Minibinder design against a bacterial SCP2 domain-containing protein

Target sequence: MTPDVIDTLITELGKSFKKGVFSAQATFYFQMGSHGATATVDGESSAFERGKTVESPDCTCQTSEEMFRKIWFEGYRPGLLDFIGGKIKTNNPLMLQQFLQAFGK

Starting binder sequence: SKKEMEKAFKEALKFLEENPEYLSKEDIKALENLRKKPRLSKKDIQKVANMLSKAAKLAKKKGDKKMQKVVYILQLYIIYKILAQ

Backbone model:
């Protein structure tokens, strides 16, 4: 059985966090099919938790599990059409872009 | 296309100028200056992301769906600039 996407996220993304991309605390909720994860980042650190652990995250992101894996684990760089066409649904696409930058994407 | 993105940016800024509770005149000027820069620094991106996130949160709090779309367009414009460099 392949590892859970959330377990993979927690293991892989925690290793690559770049300090200084965020100047203040920011909270993210990622929904990938039936799975969800909450990320809390600031200028120094990142933390990931399974599920929705923040009532009002600054940024929400909804993608298929396939799209999420492409972006974070397979080197796919989202284009503008992914946002416009709805493959990546988010309330804050620039904040999501900063998140990608913070993790080397 | 570049032409369409530049038009969308100008229309979005005009709307912000007409609705000054979301961004100050200084912030709007900063956005126009960023449009003119050939390359956005890490700090440029940080600053614009913070100001647009605050505008987006206020628009959502007020139920202002038009401004929510305007801020979304501005965020896409900045992503366009980032991807182009």

All structures and outcomes below are predictions from computation, and none has been checked by experiment.

1. K42L/V48A improves predicted binding over the starting design. In binder helix 3, L42 rests against V21 in a target loop, as the lysine did, and A48 only grazes target L94, as the valine did. Binder L76 also picks up target I84. An uncharged side chain plausibly suits the nonpolar V21 better, though the credit cannot be divided between the mutations. This design becomes the incumbent.

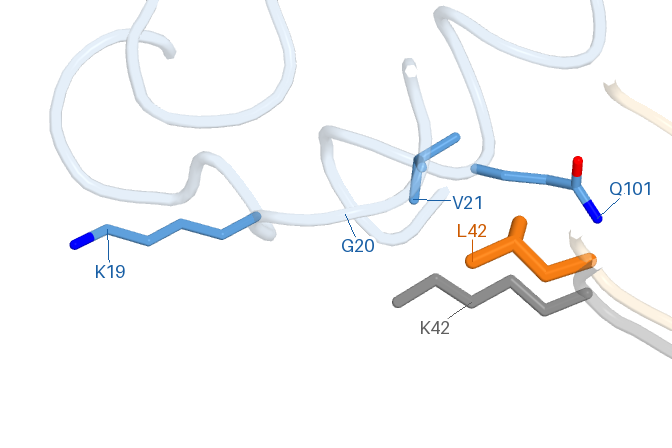
K42L beside target K19, G20, V21 and Q101, with the old side chain in gray, the new one in orange and target residues in blue. Throughout, dashed lines are the polar contacts of just the one model drawn; the discussion ignores those that don't recur across predictions.

2. N50Y/I82R is disfavored by the calculation. Y50 gives up the asparagine's faint contact with target S23 and finds no stable partner. In binder helix 4, R82 brushes target Q97 and Q101 but no longer L94, and binder I79 loses target L80. Neither larger side chain forms a hydrogen bond to the target that might offset the lost packing. The incumbent stays.

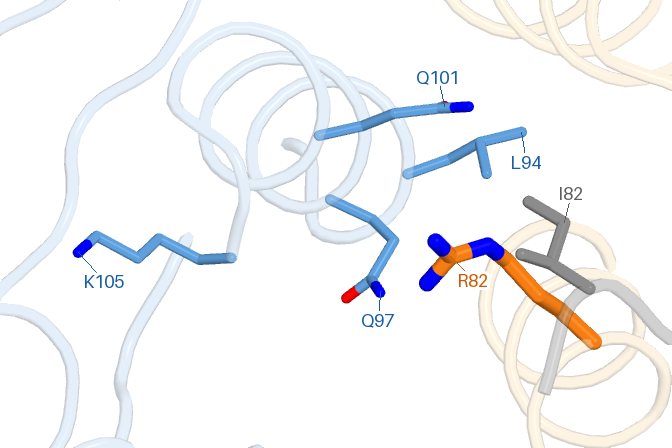
I82R with target L94, Q97, Q101 and K105.

3. M5F/L76K ranks far worse than the incumbent and is dropped. F5, in binder helix 1, takes over the methionine's contact with target L80. The larger change is in helix 4, where L76 lay across target L80, F83, I84 and P93, and K76 retains only I84. A charged amine on this hydrophobic patch is the likely cause, although the pair does not isolate it.

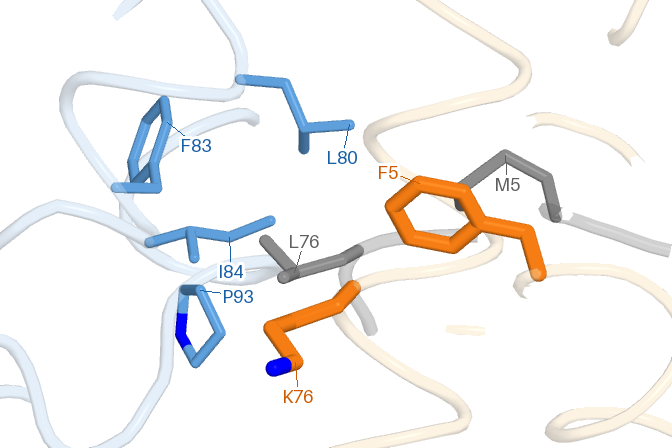
L76K and M5F with target L80, F83, I84 and P93.

4. With I45Y/L76I, the modelled interaction gets much weaker. Y45 in helix 3 goes well beyond the isoleucine's light touch, hydrogen bonding to the backbone of target L94 and Q98 and packing against L94, Q97 and Q98. I76 keeps all of the leucine's partners. However, binder M5 loses target L80 and binder L42 loses target V21, so the bulky ring may make its contacts by shifting the binder. A cost from isoleucine's different branching is also possible. Neither mutation is kept.

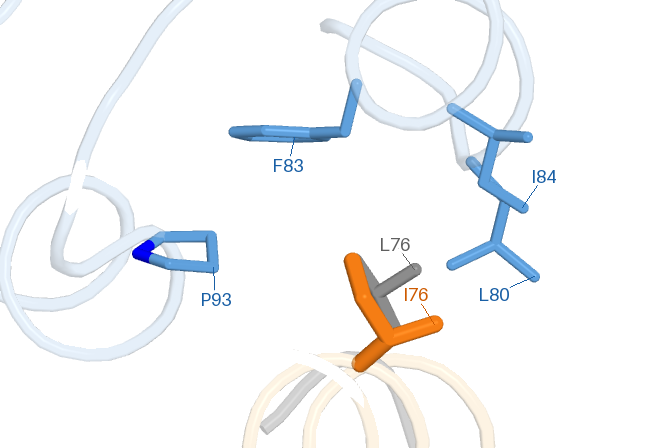
L76I with target L80, F83, I84 and P93.

5. A48P/I79Y underperforms badly in silico. Binder I79 sat among target L80, P93, L94 and Q97. The tyrosine keeps Q97, reaches F83 and hydrogen bonds to the backbone of target P78, but leaves the other partners. Binder L42 moves from target V21 to Q101, while M5 loses target L80 and L76 loses target I84. The ring may be too large here, and P48, still at the fringe of target L94, could distort helix 3 because proline lacks a backbone NH. The incumbent is retained.

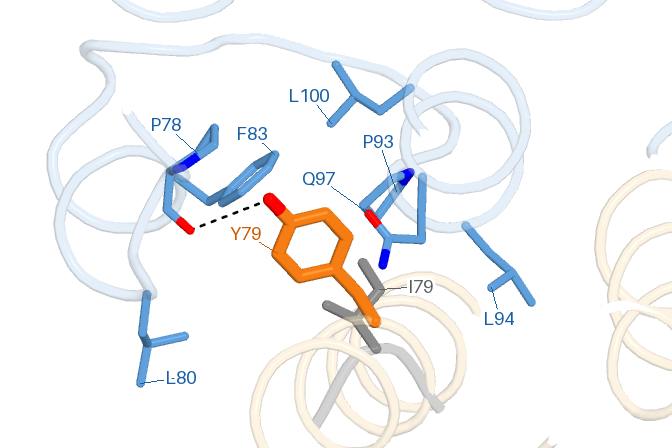
I79Y with target P78, L80, F83, P93, L94, Q97 and L100.

6. L16M leaves predicted binding essentially unchanged. Neither side chain at this position in binder helix 1 makes lasting contact with the target, so a swap between similar hydrophobic residues has little to act on. L16 stays.

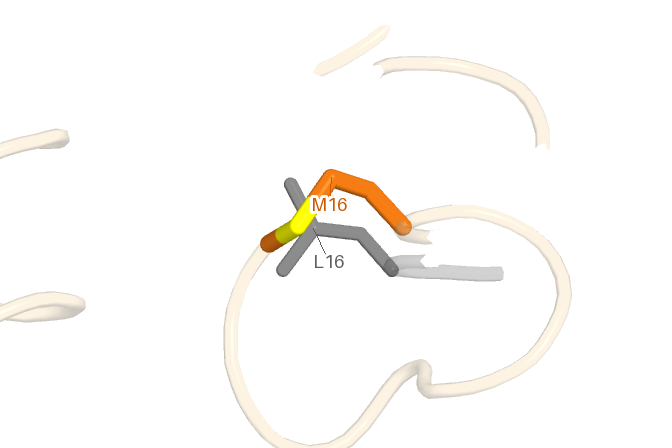
L16M, with no target residue near enough to be drawn.

7. L76K alone sharply reduces predicted binding. The lysine still reaches target L80 and I84 but loses F83 and P93, and binder I79 comes away from target L80. This mutation is therefore sufficient for a loss like that of design 3. Its methylene groups can mimic part of a leucine, but the charged tip probably pays for shedding water on a patch with no compensating acid. The incumbent keeps L76.

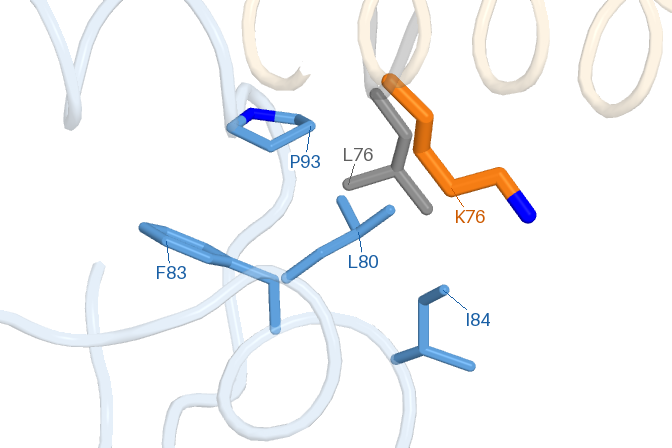
L76K with target L80, F83, I84 and P93.

8. L42M/N50A ranks about level with the incumbent and does not replace it. M42 maintains the packing against target V21 and extends it to G20, while A50 drops the marginal contact with target S23. Unless the effects cancel, position 42 accepts either hydrophobic side chain and N50 contributes little.

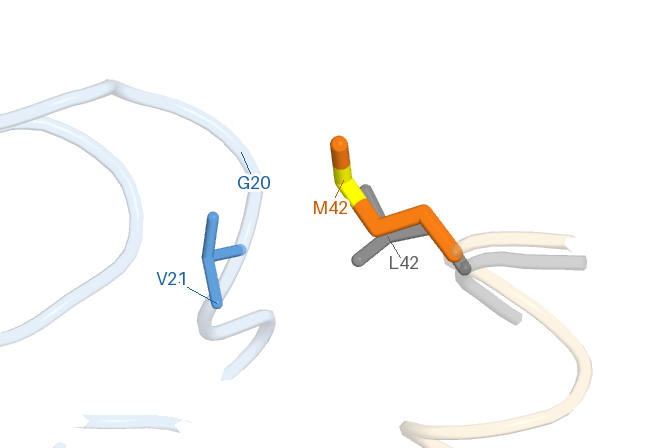
L42M with target G20 and V21.

9. I79V is favored by the calculation. Valine, shorter by one carbon, keeps target P93, L94 and Q97 but lets go of L80, and binder L76 loses target I84. The contacts alone do not explain the gain. One possibility is that the compact side chain lets helix 4 settle more comfortably against the target helix bearing P93 and L94. The design becomes the incumbent, carrying K42L/V48A/I79V.

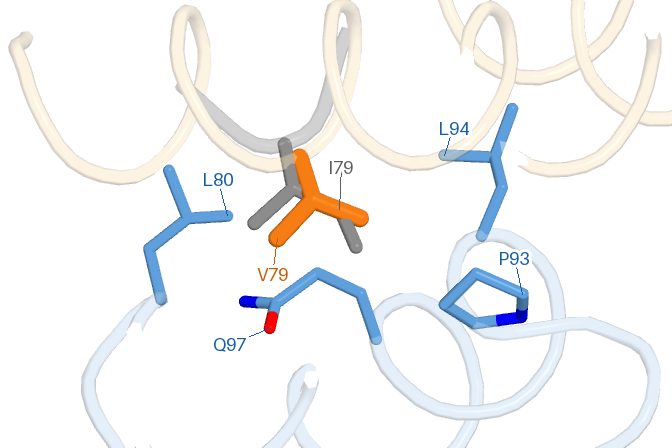
I79V with target L80, P93, L94 and Q97.

10. Q46R/Q75D ranks far worse. In the incumbent, Q46 in helix 3 hydrogen bonds to the backbone of target G20 and V21, and Q75 in helix 4 hydrogen bonds to target N92 while packing against N92, P93 and L94. The variant cannot be placed reliably on the target, so its contacts are unknown. Aspartate is shorter than glutamine and would bring a charge close to nonpolar residues, but the arginine may contribute too. Both glutamines stay.

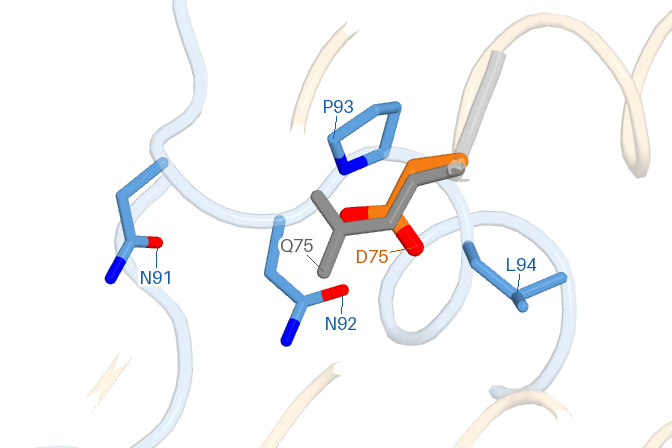
Q75D superimposed on the earlier design's pose, with target N91, N92, P93 and L94.

11. A48I/Q75A is strongly disfavored by the calculation and is discarded. I48 now packs against target L94, which the alanine only grazed. A75 holds on to target P93 but loses L94 and both the packing and the hydrogen bond with N92. Together with design 10, this points to Q75 as an anchor, although crowding by I48 cannot be excluded.

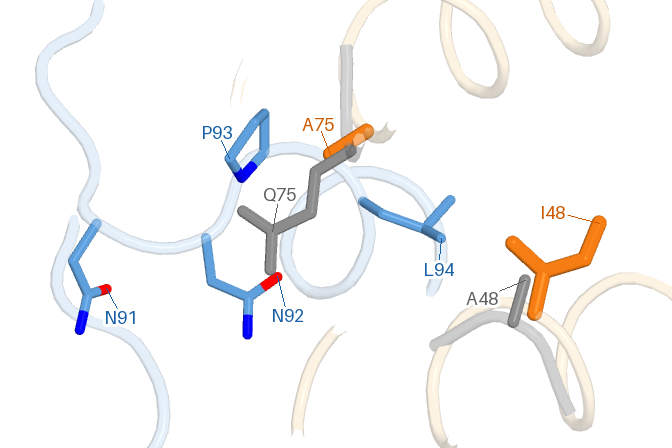
Q75A and A48I with target N91, N92, P93 and L94.

12. Predicted binding falls steeply with I45F/Y72V. F45 spreads from the isoleucine's partner, target Q98, onto L94, Q97 and Q101, and V72 in helix 4 keeps the tyrosine's contact with target P93. Meanwhile binder L42 loses target V21, and binder V79 and I82 lose target Q97. As in design 4, an aromatic ring at position 45 gains contacts while other residues lose theirs, suggesting that it acts as a wedge. The incumbent stands.

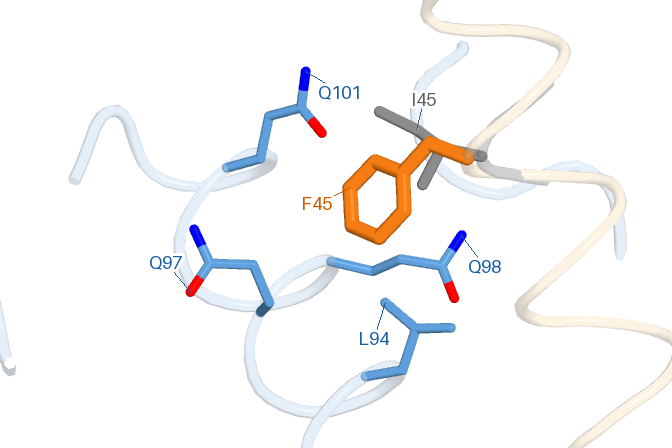
I45F with target L94, Q97, Q98 and Q101.

13. D44E/V79L underperforms the incumbent in silico and is set aside. Position 44 in helix 3 stays clear of the target with either acid. L79 keeps target Q97 but trades P93 and L94 for F83, which binder L76 loses; binder A49 gains target Q98. The tyrosine in design 5 made a similar trade, so position 79 seems to need a compact, beta-branched side chain to remain on P93 and L94.

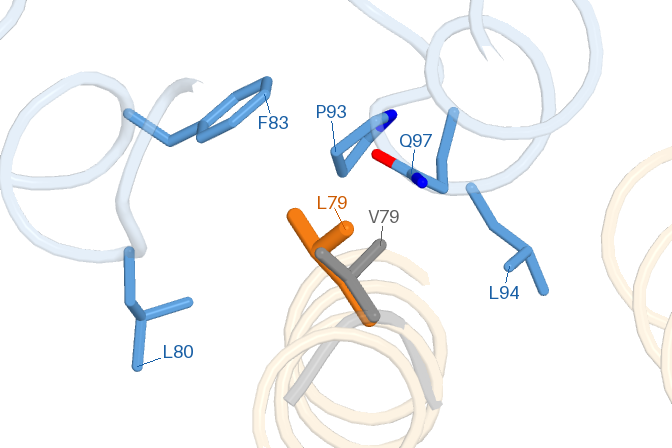
V79L with target L80, F83, P93, L94 and Q97.

14. Y72T/I78F makes little difference to the modelled interaction. In helix 4, T72 still meets target P93 and F78 still meets target L94, though binder V79 loses target Q97. Both positions appear tolerant of a change in size. Since threonine resembles valine in shape, the result also points toward I45F as the main problem in design 12. The incumbent is unchanged.

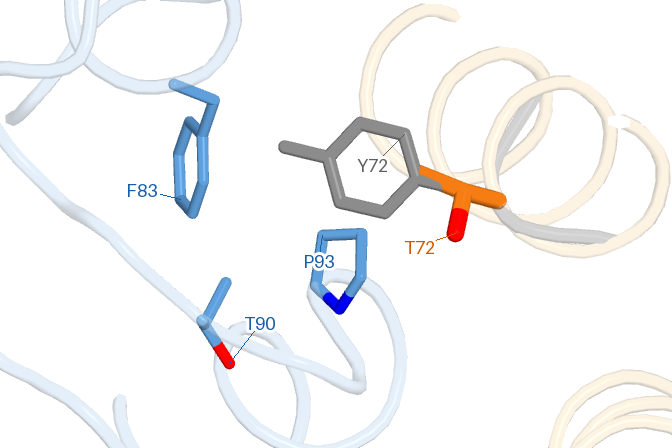
Y72T with target F83, T90 and P93.

15. Y80W ranks about the same as the incumbent. The tryptophan in binder helix 4 lies against target L80 just as the tyrosine did, and binder A49 gains target Q98. The larger ring reaches no new partner and offers no evident advantage, so it is not adopted.

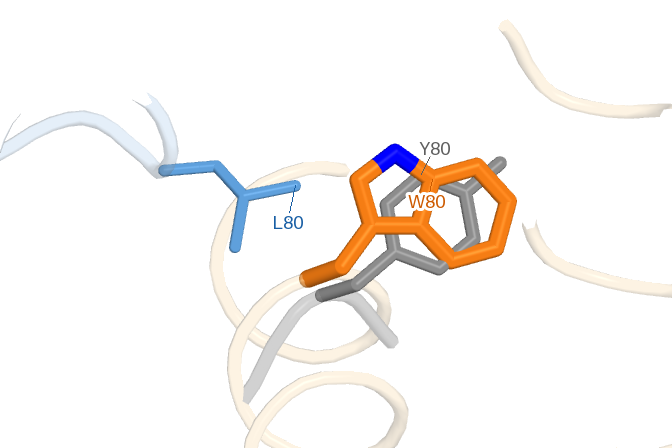
Binder mutation Y80W beside target L80.

16. The modelled interaction gets far weaker with L42A/L76A. A42 no longer reaches target G20 or V21. A76 loses target F83 and only skims L80 and P93. No charge is introduced, so the loss probably reflects missing hydrophobic bulk, though the share of each position is unknown. Both leucines are retained.

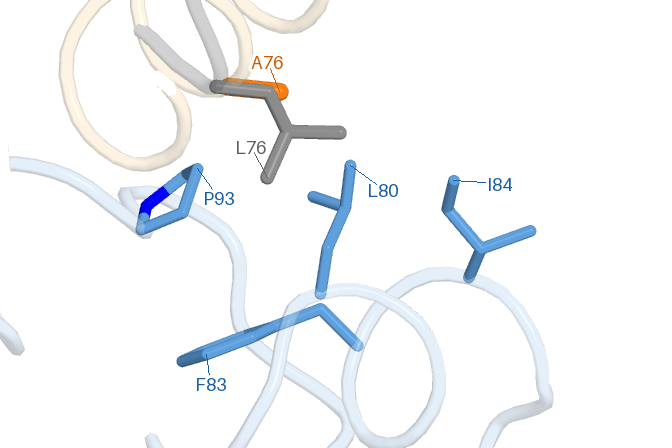
L76A with target L80, F83, I84 and P93.

17. L42Q/L76E reduces predicted binding. Q42 makes only glancing contact with target G20, V21 and Q101, and E76 gives up target L80 and F83, with just a light touch on P93. Binder M5 loses target L80 and binder V79 loses target Q97. New packing of binder K57 on target D58 and binder L83 on target L80 does not make up for this. Polar groups seem poorly suited to these nonpolar surfaces, though it is unclear why the loss is milder than with the alanines. The incumbent stays.

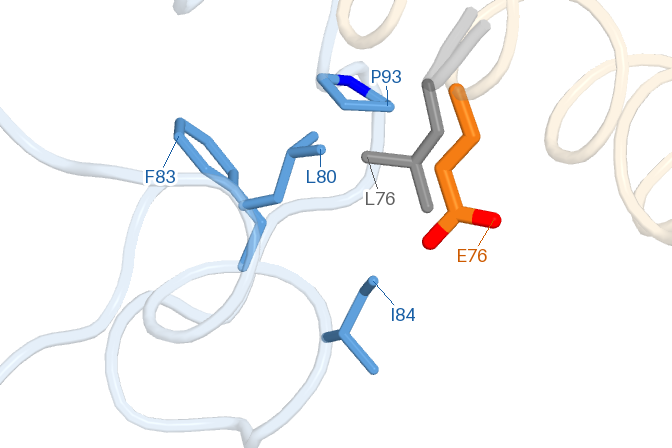
L76E with target L80, F83, I84 and P93.

18. Y80S/I82M outperforms the incumbent in silico. Both helix 4 positions keep their partners, with S80 against target L80 and M82 against target Q97, so the contacts offer no clear explanation. A flexible methionine may fit better along the glutamine, or the serine may simply remove dispensable bulk, but neither is tested alone. This design becomes the incumbent.

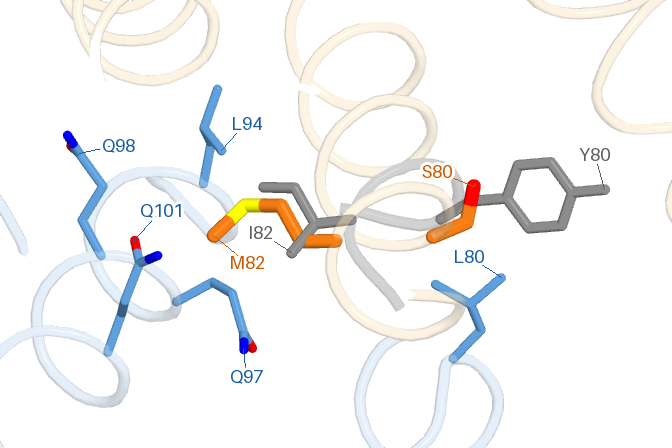
Binder mutations I82M and Y80S with target L80, L94, Q97, Q98 and Q101.

19. With Q46K, predicted binding is about unchanged. The lysine keeps the hydrogen bond to the backbone of target G20, replaces the one to V21 with packing, and adds a hydrogen bond to target S23. Binder L83 gains target G79, while binder I45 loses target Q98. This loop apparently accepts either donor, and a positive charge at position 46 is tolerable, which makes Q75D the likelier cause in design 10. Q46 is kept.

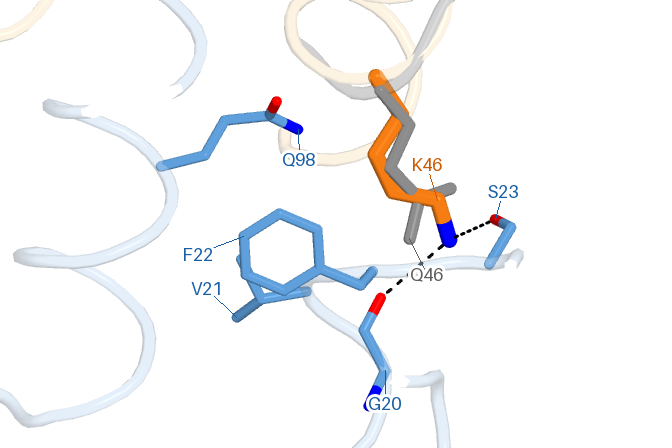
Q46K with target G20, V21, F22, S23 and Q98.

The best design overall is design 18, which carries K42L/V48A/I79V/Y80S/I82M. It ranks far better than the starting design, and its interface is predicted with confidence.

Final binder sequence: SKKEMEKAFKEALKFLEENPEYLSKEDIKALENLRKKPRLSLKDIQKAANMLSKAAKLAKKKGDKKMQKVVYILQLYIVSKMLAQ

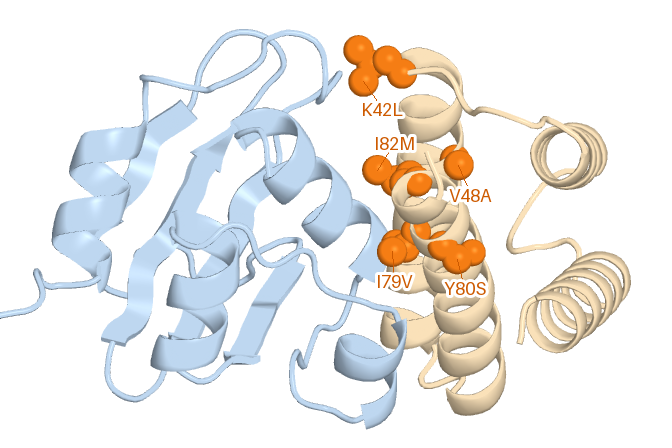
The final complex, with the target in pale blue, the binder in pale orange and the side chains that differ from the start as orange spheres.

For this target, the predictions favor a close, largely hydrophobic fit between binder helix 4 and the surface around target F83, P93 and L94. Binder position 76 is best as leucine, covering F83 and P93. Position 79 prefers valine, seated on target P93, L94 and Q97. Position 75 appears to need glutamine, which combines packing with a hydrogen bond to target N92. Binder positions 72, 78 and 80 are more permissive, and the favored pair S80 and M82 lies against target L80 and Q97, respectively.

On helix 3, the predictions favor leucine or methionine at position 42 against target V21, and glutamine or lysine at position 46 as a donor to the nearby loop backbone. The best design has isoleucine at 45 and alanine at 48. It also retains a hydrogen bond from binder S53 to target N92 and a salt bridge from binder K57 to target D58, though neither binder position was varied.

The calculations argue against charged or very small residues at binder position 76, shorter side chains at 75, aromatic rings at 45, and leucine or tyrosine at 79. Apart from L76K, these warnings rest on paired mutations and are less certain. Extra contacts from a bulky side chain are a poor guide on this surface, because they often come with lost packing elsewhere.